Nanobody design against an EthD domain-containing protein from Bacillales

An arginine, long and positively charged, stood out on a helix of this EthD domain-containing protein from Bacillales. Beside it, helices and strands formed a site that mixed aliphatic side chains with polar ones, and the binder facing it was a 126-residue nanobody. All structures and binding effects described here were computed, and none was measured.

Target sequence: MAKLIVIYEKPKDVEGFEKHYFGIHMPLARKFPKLTGASALRVVSAQNTDREPYLVVEAEFGSADDLRAALASAEGQAVTEDVANLIPFLHRPPVILIAE

Starting nanobody: QVQLVESGGGLVQAGGSLRLSCAASGRTFGLYAFGWFRQAQGKEREFVATIRPGGGSTYYTNSVKGRFTISRDDATNTVYLQMNSLKPEDTAIYYCAAGFFLFPERGRSPEDAQYWGQGTQVTVSS

Co-folded model of the target and the binder:
Amino acid sequence: MAKLIVIYEKPKDVEGFEKHYFGIHMPLARKFPKLTGASALRVVSAQNTDREPYLVVEAEFGSADDLRAALASAEGQAVTEDVANLIPFLHRPPVILIAE
Amino acid sequence: QVQLVESGGGLVQAGGSLRLSCAASGRTFGLYAFGWFRQAQGKEREFVATIRPGGGSTYYTNSVKGRFTISRDDATNTVYLQMNSLKPEDTAIYYCAAGFFLFPERGRSPEDAQYWGQGTQVTVSS
Repeated sequence: MAKLIVIYEKPKDVEGFEKHYFGIHMPLARKFPKLTGASALRVVSAQNTDREPYLVVEAEFGSADDLRAALASAEGQAVTEDVANLIPFLHRPPVILIAE
Repeated sequence: QVQLVESGGGLVQAGGSLRLSCAASGRTFGLYAFGWFRQAQGKEREFVATIRPGGGSTYYTNSVKGRFTISRDDATNTVYLQMNSLKPEDTAIYYCAAGFFLFPERGRSPEDAQYWGQGTQVTVSS
């Protein structure tokens, strides 16, 4: 099992961010090949951090090899490149993690 | 959408230096780890160096440690490989690569790249 985890900090334009994220970005992300799970969780509390995390997104795959292939696919490249359309709503780019 | 273009290769005498550049197009440069790979004639493509997003951590294959330095400039979307004390065995096509799996602890294989450049030839004469 492998996960792509993306952490967005509180946007400078919350309404613009959510419209694009849920209207465009998330539909693209659901097209990842071999995706076995996905979630988007609004952060309700954060301790021991001076960052303001806002949305935690997880995409799950059966293996790290499946995640590698998904990121290299046309679908994976499209969703990753769409992050550039979210950045104008953010103070800084999201944190991107790969975990097993 | 992301395109990687290498430059700075050429012919150099052993002991000399070259600086390779990799210009990245697109709006997502800051999200990726970057690496350099090389392929000598008749050999498989092999890992040379990687640098994580934000420029903090780097990693090098043993044969280039102390001689090569990878760096990145997020303001100009450019990755560099400074190659000093060049040896004839450094002769290869050098490829720039980008990907989330090119993280220093993991990004040591061609399969870890999401994007590749077309390569630049480095030839080190004795």

Numbering runs sequentially along each chain, without an antibody scheme. In the starting model, the nanobody's CDR1 lay along the target helix running from Thr80 to Asn85. CDR3 reached the target's Leu71 and the strand residues Ile96 and Ile98, and also met Arg68, Gln77 and Glu81. Every substitution was made in the nanobody, and each trial was compared with the working design, the leading sequence at that point.

Trial 1. Pro53 to Ala in CDR2, together with Phe101 to Ile in CDR3, scored level with the working design and was not kept. Position 53 made no lasting contact in either form. Phe101 had covered the target's Leu67, Arg68, Leu71 and Ile98, whereas the smaller isoleucine reached only Ile98. The nanobody's Tyr32 gained a hydrogen bond to the target's Thr80, which may have offset the lost packing.

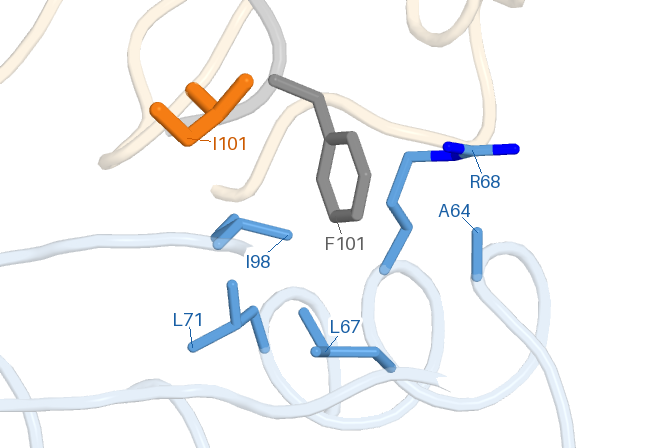
Phe101 to Ile near the target's Leu67, Arg68, Leu71 and Ile98, with the old side chain gray, the new one orange and target residues blue. In every panel, a dashed line is a polar contact in that particular model; the text goes by what most predictions agree on, which may be fewer bonds.

Trial 2. With Leu31 to His in CDR1 and Phe101 to Leu in CDR3, the modelled interface deteriorated sharply, and the pair was dropped. The nanobody could no longer be placed reliably. Leu31 had rested on the target's Val83, a nonpolar surface that may suit histidine poorly, while leucine offered less area than Phe101 for the patch around Leu71. Neither substitution was tested alone.

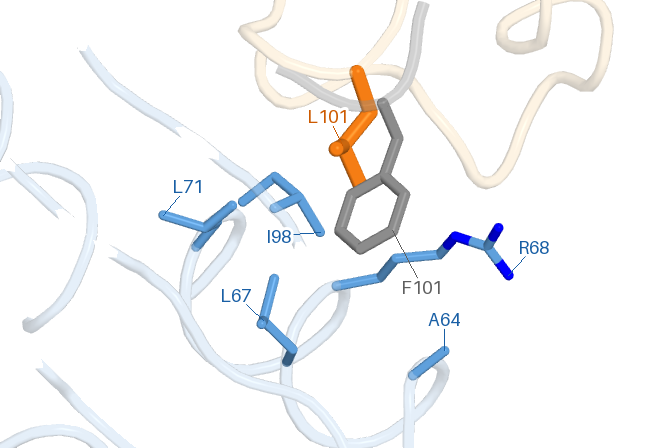
Phe101 to Leu, shown with the target's Leu67, Arg68, Leu71 and Ile98.

Trial 3. Gln114 to Ser, late in CDR3, left the prediction about where it had been, so glutamine stayed. Gln114 had packed against the target's Leu71, hydrogen-bonded to that residue's backbone and made a backbone hydrogen bond with Gln77. The shorter serine only grazed Leu71, Ala72 and Gln77, and the nanobody's Tyr115 lost its hydrogen bond to Glu81. These polar contacts apparently contributed little on balance.

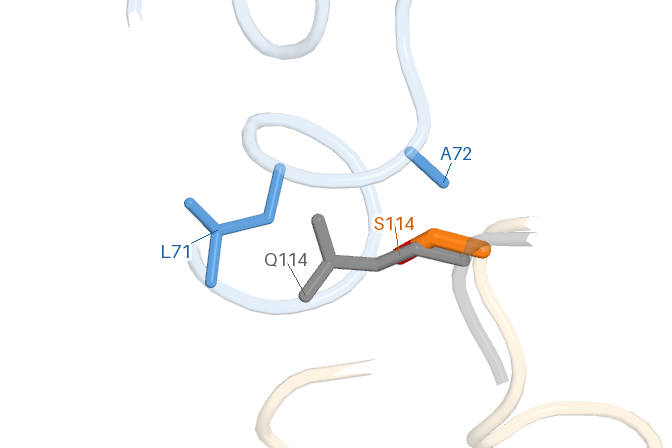
Gln114 to Ser beside the target's Leu71 and Ala72.

Trial 4. Tyr115 to His, at the end of CDR3, came out neither ahead nor behind and was not adopted. Histidine still lay against the target's Gln77 but lacked tyrosine's hydrogen bond to Glu81, and the backbone bond between the nanobody's Gln114 and Gln77 also went. A ring resting on Gln77 may have mattered more than either bond.

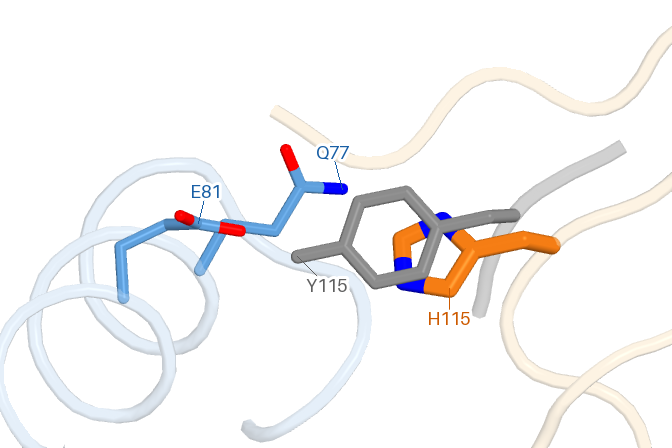
Tyr115 to His with the target's Gln77 and Glu81.

Trial 5. Arg106 to Ser and Gln114 to Asn, both in CDR3, scored far below the working design and were discarded. No dependable binding pose emerged. Arg106 had formed a salt bridge with the target's Glu100, despite lying near the like-charged Arg68, and serine could not replace that charge. Asparagine shortened the side chain facing the target's Leu71. The tolerance of serine at 114 cast suspicion on position 106, without settling the cause.

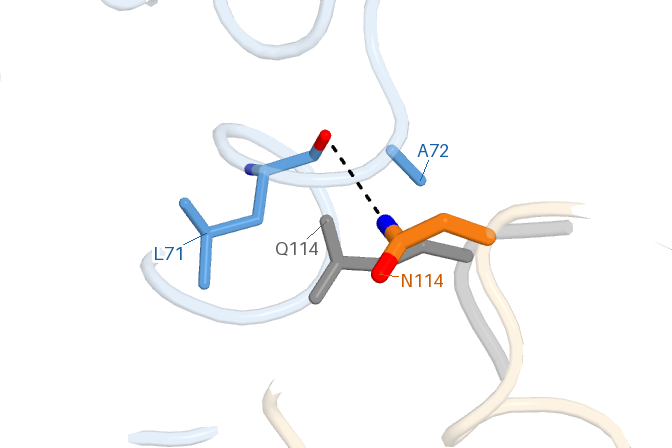
Gln114 to Asn next to the target's Leu71 and Ala72.

Trial 6. Tyr32 to Asp in CDR1, combined with Phe100 to Tyr in CDR3, came out far behind in the prediction and was set aside. The model lost any clear placement of the nanobody. Both original rings had packed on the target's Thr80, and Phe100 also touched Leu71 and Ile96. Bringing a carboxylate and a hydroxyl to this largely nonpolar area may have been costly, though their shares could not be separated.

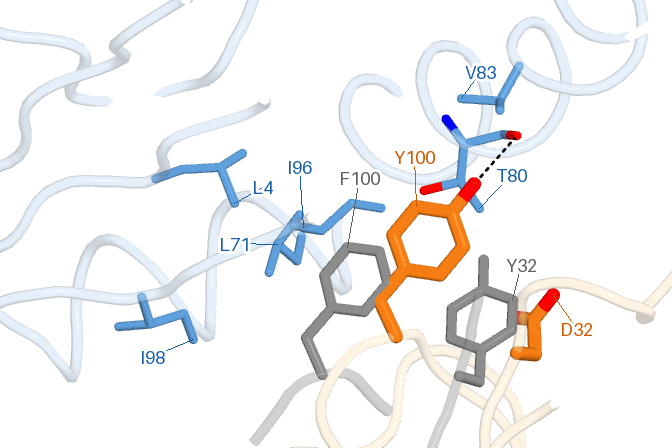
Phe100 to Tyr and Tyr32 to Asp among the target's Leu4, Leu71, Thr80, Val83, Ile96 and Ile98.

Trial 7. Leu31 to Phe in CDR1 and Tyr115 to Lys in CDR3 made the modelled interface deteriorate severely, and neither was retained. The pose became too uncertain to read contacts from. Phenylalanine may have been too bulky where leucine met the target's Val83. Lysine could in principle have paired with the target's Glu81, but it removed the ring from Gln77. Either change could have been responsible.

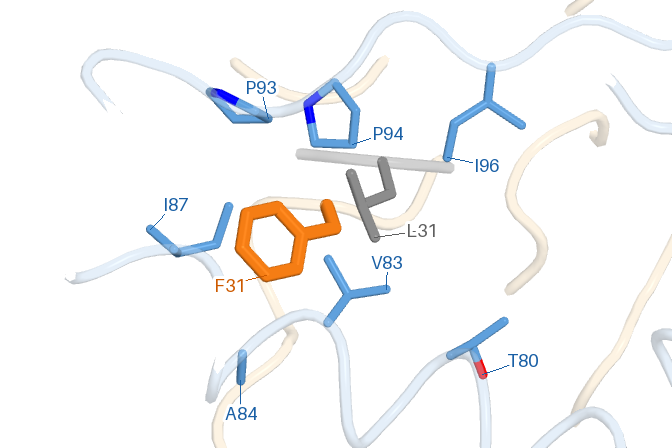
Leu31 to Phe, with the target's Thr80, Val83, Ala84, Ile87, Pro93 and Ile96.

Trial 8. Arg106 to Val in CDR3 scored below the working design, so arginine remained. Valine removed both the likely repulsion from the target's Arg68 and the salt bridge to Glu100, and the resulting pose was unreliable. This single substitution showed that the position mattered, but not whether through its charge or through the shape of the loop.

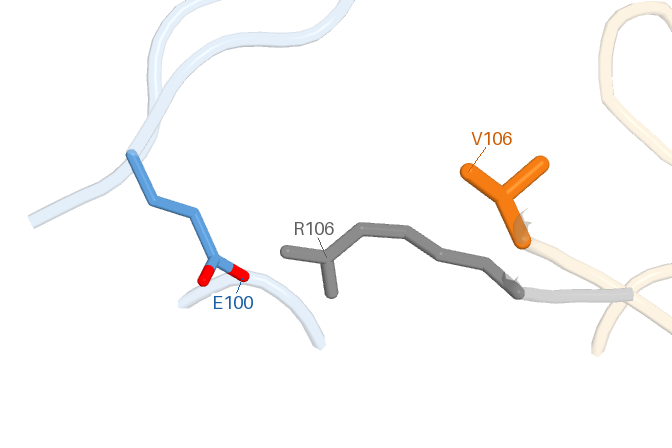
Arg106 to Val near the target's Glu100.

Trial 9. With Gly54 to Asp in CDR2 and Phe100 to Leu in CDR3, the modelled interface improved, and this became the working design. Position 54 stayed clear of the target. Leu100 kept the packing on the target's Thr80 and Ile96 but gave up Leu71. Its neighbor Phe101 traded the target's Leu67 and Arg68 for Leu4, Ile96 and Leu97. A smaller side chain at 100 may have let that ring settle against the strands, although a contribution from Asp54 could not be excluded.

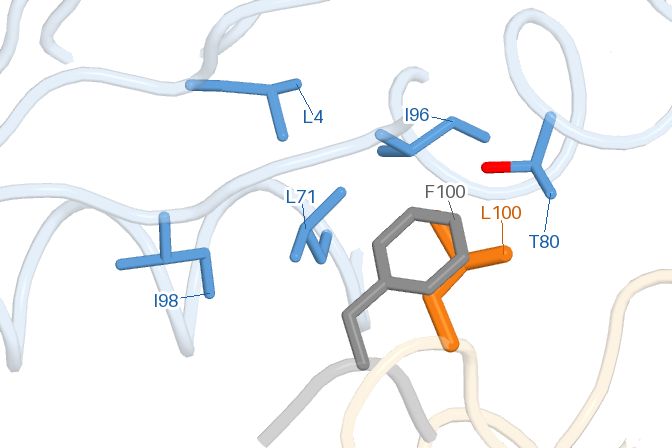
Phe100 to Leu among the target's Leu4, Leu71, Thr80, Ile96 and Ile98.

Trial 10. Arg106 to Tyr in CDR3 fell far behind in the prediction and was rejected. No trustworthy pose remained. In the new working design, Arg106 still lay near the target's Arg68 but no longer showed the salt bridge to Glu100, so the contacts did not explain the loss. Arginine may have been supporting the conformation of CDR3.

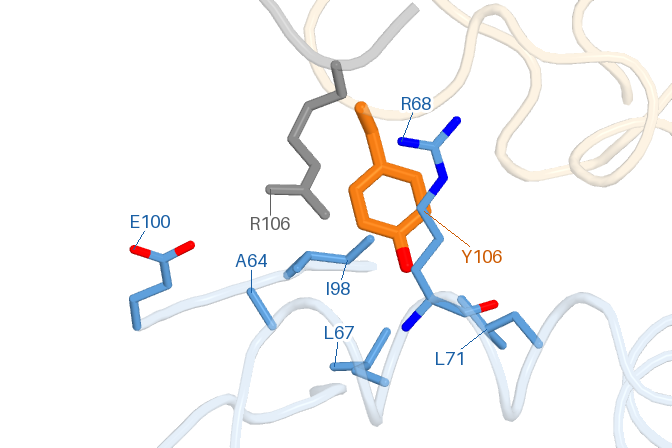
Arg106 to Tyr, shown with the target's Leu67, Arg68, Leu71, Ile98 and Glu100.

Trial 11. The modelled interface deteriorated with Leu31 to Gln in CDR1, and leucine was kept. Glutamine left the target's Val83 and lay against Pro93 in a loop instead. Neither target side chain can hydrogen-bond to an amide, so a branched hydrocarbon probably suited this spot better.

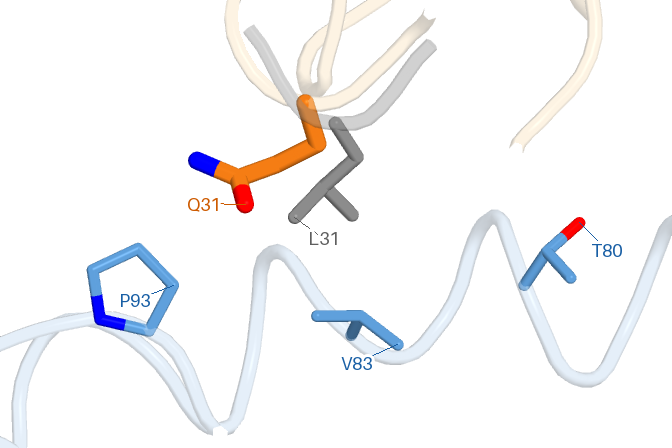
Leu31 to Gln with the target's Thr80, Val83 and Pro93.

Trial 12. Arg27 to His in CDR1 came out behind in the prediction and was not taken forward. Arginine had packed on the target's Ala84 and hydrogen-bonded to Asn85, while histidine only brushed Ala84. The nanobody's Gln1 also lost a backbone hydrogen bond to Glu81, and its Tyr32 came off Thr80, though Tyr115 gained packing on Glu81. Arginine's reach seemed to help hold this end of the nanobody against the helix.

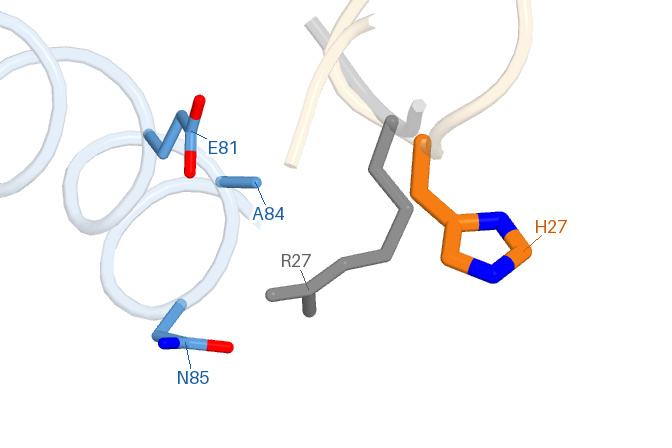
Arg27 to His beside the target's Glu81, Ala84 and Asn85.

Trial 13. Arg27 to Phe and Leu31 to Met, both in CDR1, scored far below the working design and were dropped. Met31 kept the target's Val83 and added Pro93, but Phe27 found no stable contact, leaving Ala84 and Asn85 behind. The target's Glu81 lost its backbone hydrogen bonds from the nanobody's Gln1 and Val2, along with packing from Thr28. The resemblance to trial 12 pointed toward position 27, though methionine was never tested alone.

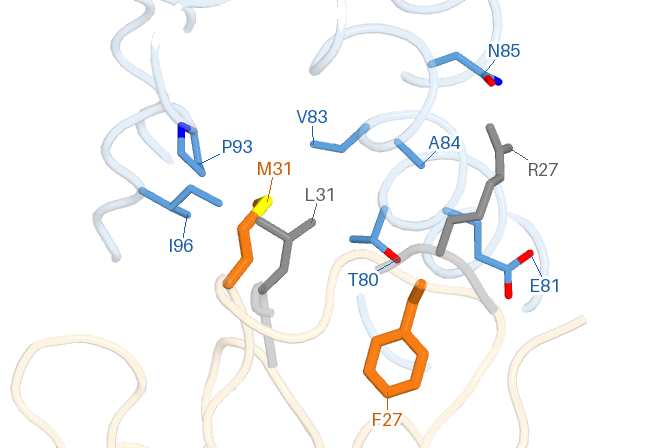
Arg27 to Phe and Leu31 to Met along the target's Glu81, Val83, Ala84, Asn85 and Pro93.

Trial 14. For Tyr115 to Asn in CDR3, the modelled interface deteriorated, so tyrosine stayed. Asparagine hydrogen-bonded to the target's Gln77 but neither packed on it nor reached Glu81. The nanobody's Thr28 came off Ala84, and its Gln114 lost the backbone bond to Gln77. Histidine had been tolerated on the earlier design without the Glu81 bond, so the missing ring was the likelier cause.

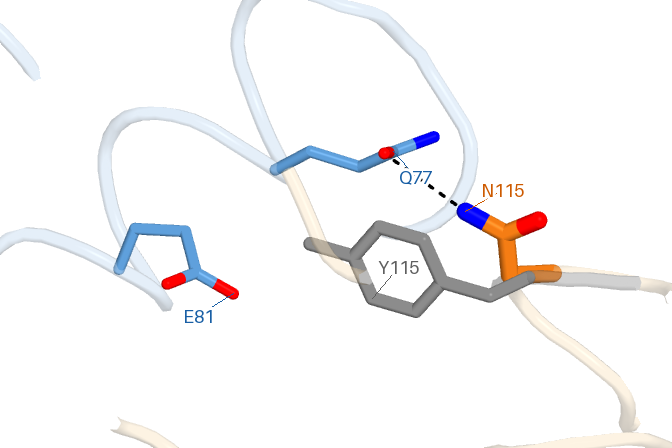
Tyr115 to Asn with the target's Gln77 and Glu81.

Trial 15. Tyr32 to Ser in CDR1, paired with Leu100 to Asn in CDR3, ended far behind in the prediction and was discarded. The nanobody had no well-defined position on the target. Small polar groups had replaced the side chains covering the target's Thr80 and Ile96. As in trial 6, making both positions more polar probably undermined the packing, but neither could be blamed individually.

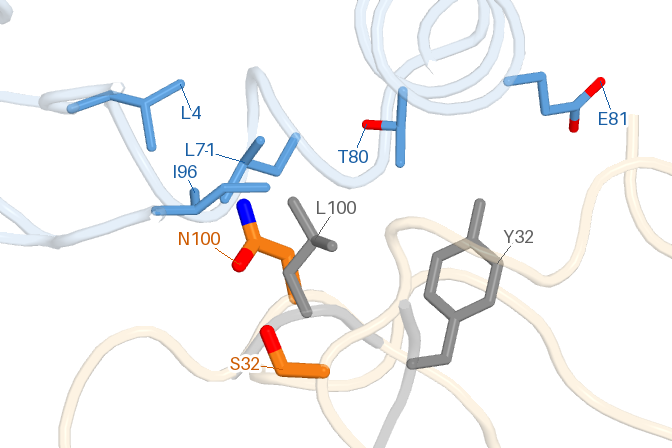
Leu100 to Asn and Tyr32 to Ser, with the variant laid onto the earlier design's pose near the target's Leu4, Leu71, Thr80, Glu81 and Ile96.

Trial 16. Glu111 to Trp in CDR3 scored about even with the working design and was not kept. Glutamate had packed on the target's Arg68, whereas tryptophan made no persistent contact. Elsewhere in the loop, Asp112 packed on Arg68, and Arg108 replaced Arg106 near that like charge while forming a salt bridge with the target's Glu100. These gains and losses seemed to cancel.

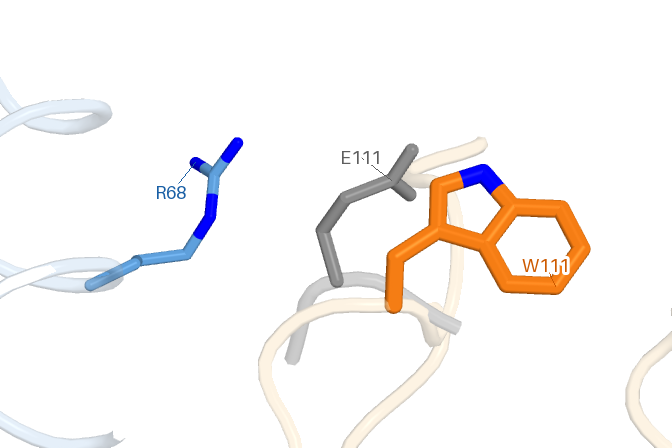
Glu111 to Trp near the target's Arg68.

Trial 17. Leu102 to Ile in CDR3 came out ahead in the prediction and joined the working design. Neither side chain held a contact with the target, so the effect appeared indirect. The neighboring Phe103 now packed on the target's Arg68 and Ile98, while Phe101 left Leu4 and Leu71, and the nanobody's Thr28 left Glu81. Isoleucine branches closer to the backbone and may have favored a loop shape that presented Phe103 to the target.

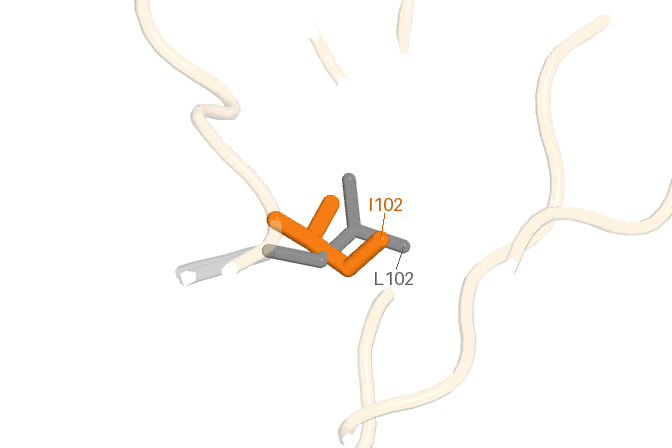
Leu102 to Ile, with no target residue close enough to be drawn.

Trial 18. The modelled interface improved with Glu111 to Tyr in CDR3, and the substitution was carried forward. Glutamate by then packed only on the target's Ala69, whereas tyrosine spanned Arg68, Ala69 and Ala72. Within the nanobody, Leu31 gained contact with the target's Ile87, Arg106 no longer sat close to Arg68, and Gln114 came off Ala72. The flat ring probably suited the open helix face left by the alanines. Tryptophan had brought no gain here, but it was larger and had been tried before Ile102 was present.

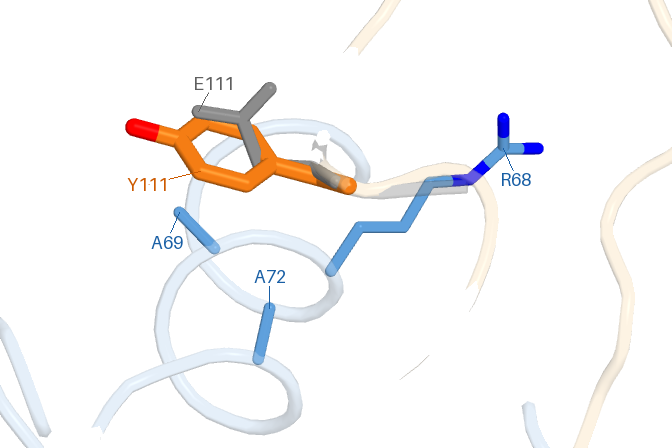
Glu111 to Tyr against the target's Arg68, Ala69 and Ala72.

Trial 19. Phe103 to Leu in CDR3 scored far below the working design, and phenylalanine was retained. Leucine held neither of the ring's contacts with the target's Arg68 and Ile98. Losses spread across the nanobody, with Leu31 leaving Ile87, Tyr111 leaving Ala72 and Tyr115 no longer packing on Glu81. Hydrophobicity alone appeared insufficient, and a broad aromatic face was probably needed to bridge helix and strand.

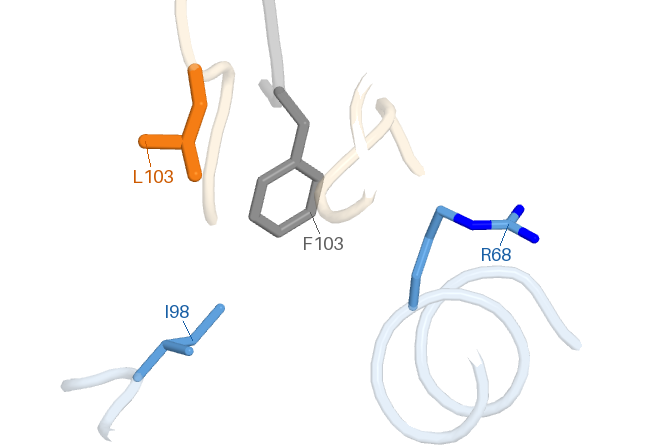
Phe103 to Leu with the target's Arg68 and Ile98.

The best design overall was the one from trial 18, carrying Gly54 to Asp, Phe100 to Leu, Leu102 to Ile and Glu111 to Tyr. It came out far ahead of the starting nanobody in the prediction, and its interface was modelled with confidence.

Final nanobody: QVQLVESGGGLVQAGGSLRLSCAASGRTFGLYAFGWFRQAQGKEREFVATIRPDGGSTYYTNSVKGRFTISRDDATNTVYLQMNSLKPEDTAIYYCAAGLFIFPERGRSPYDAQYWGQGTQVTVSS

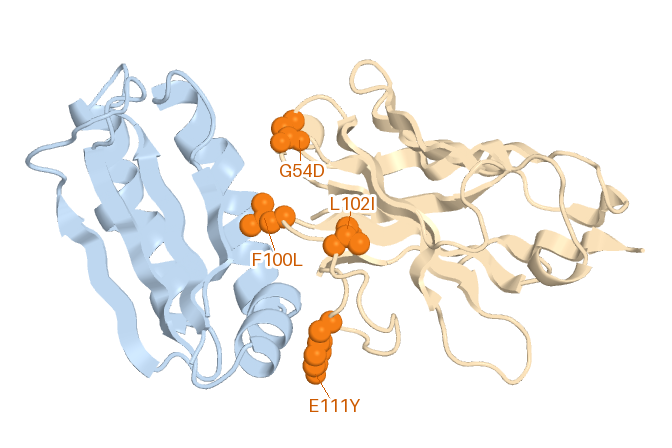
The whole final complex, with the target pale blue, the nanobody pale orange and the side chains that differ from the start as orange spheres.

The predictions favored nonpolar coverage of the target's strands and the adjoining helices. The nanobody's Leu100 and Tyr32 covered Thr80, Leu100 also met Ile96, and Phe101 lay across Ile96, Leu97 and Ile98. Around the target's Arg68 they favored aromatic rings, with Phe103 bridging to Ile98 and Tyr111 extending over Ala69 and Ala72, while the nanobody's Glu105 supplied a salt bridge to the arginine. Isoleucine was preferred to leucine at 102, despite making no direct contact.

Along the target's other helix, the predictions favored leucine at 31 for Val83, Ile87 and Pro93, a long hydrogen-bond donor such as Arg27 for Ala84 and Asn85, and a ring at 115 for Gln77. The nanobody's first two residues added backbone hydrogen bonds to Glu81, and position 114 tolerated serine. The changes to avoid, as modelled, were glutamine at 31, making 32 and 100 more polar together, giving up the ring at 103 or 115, and replacing Arg27 or Arg106, even though Arg106 made no contact with the target in the final model.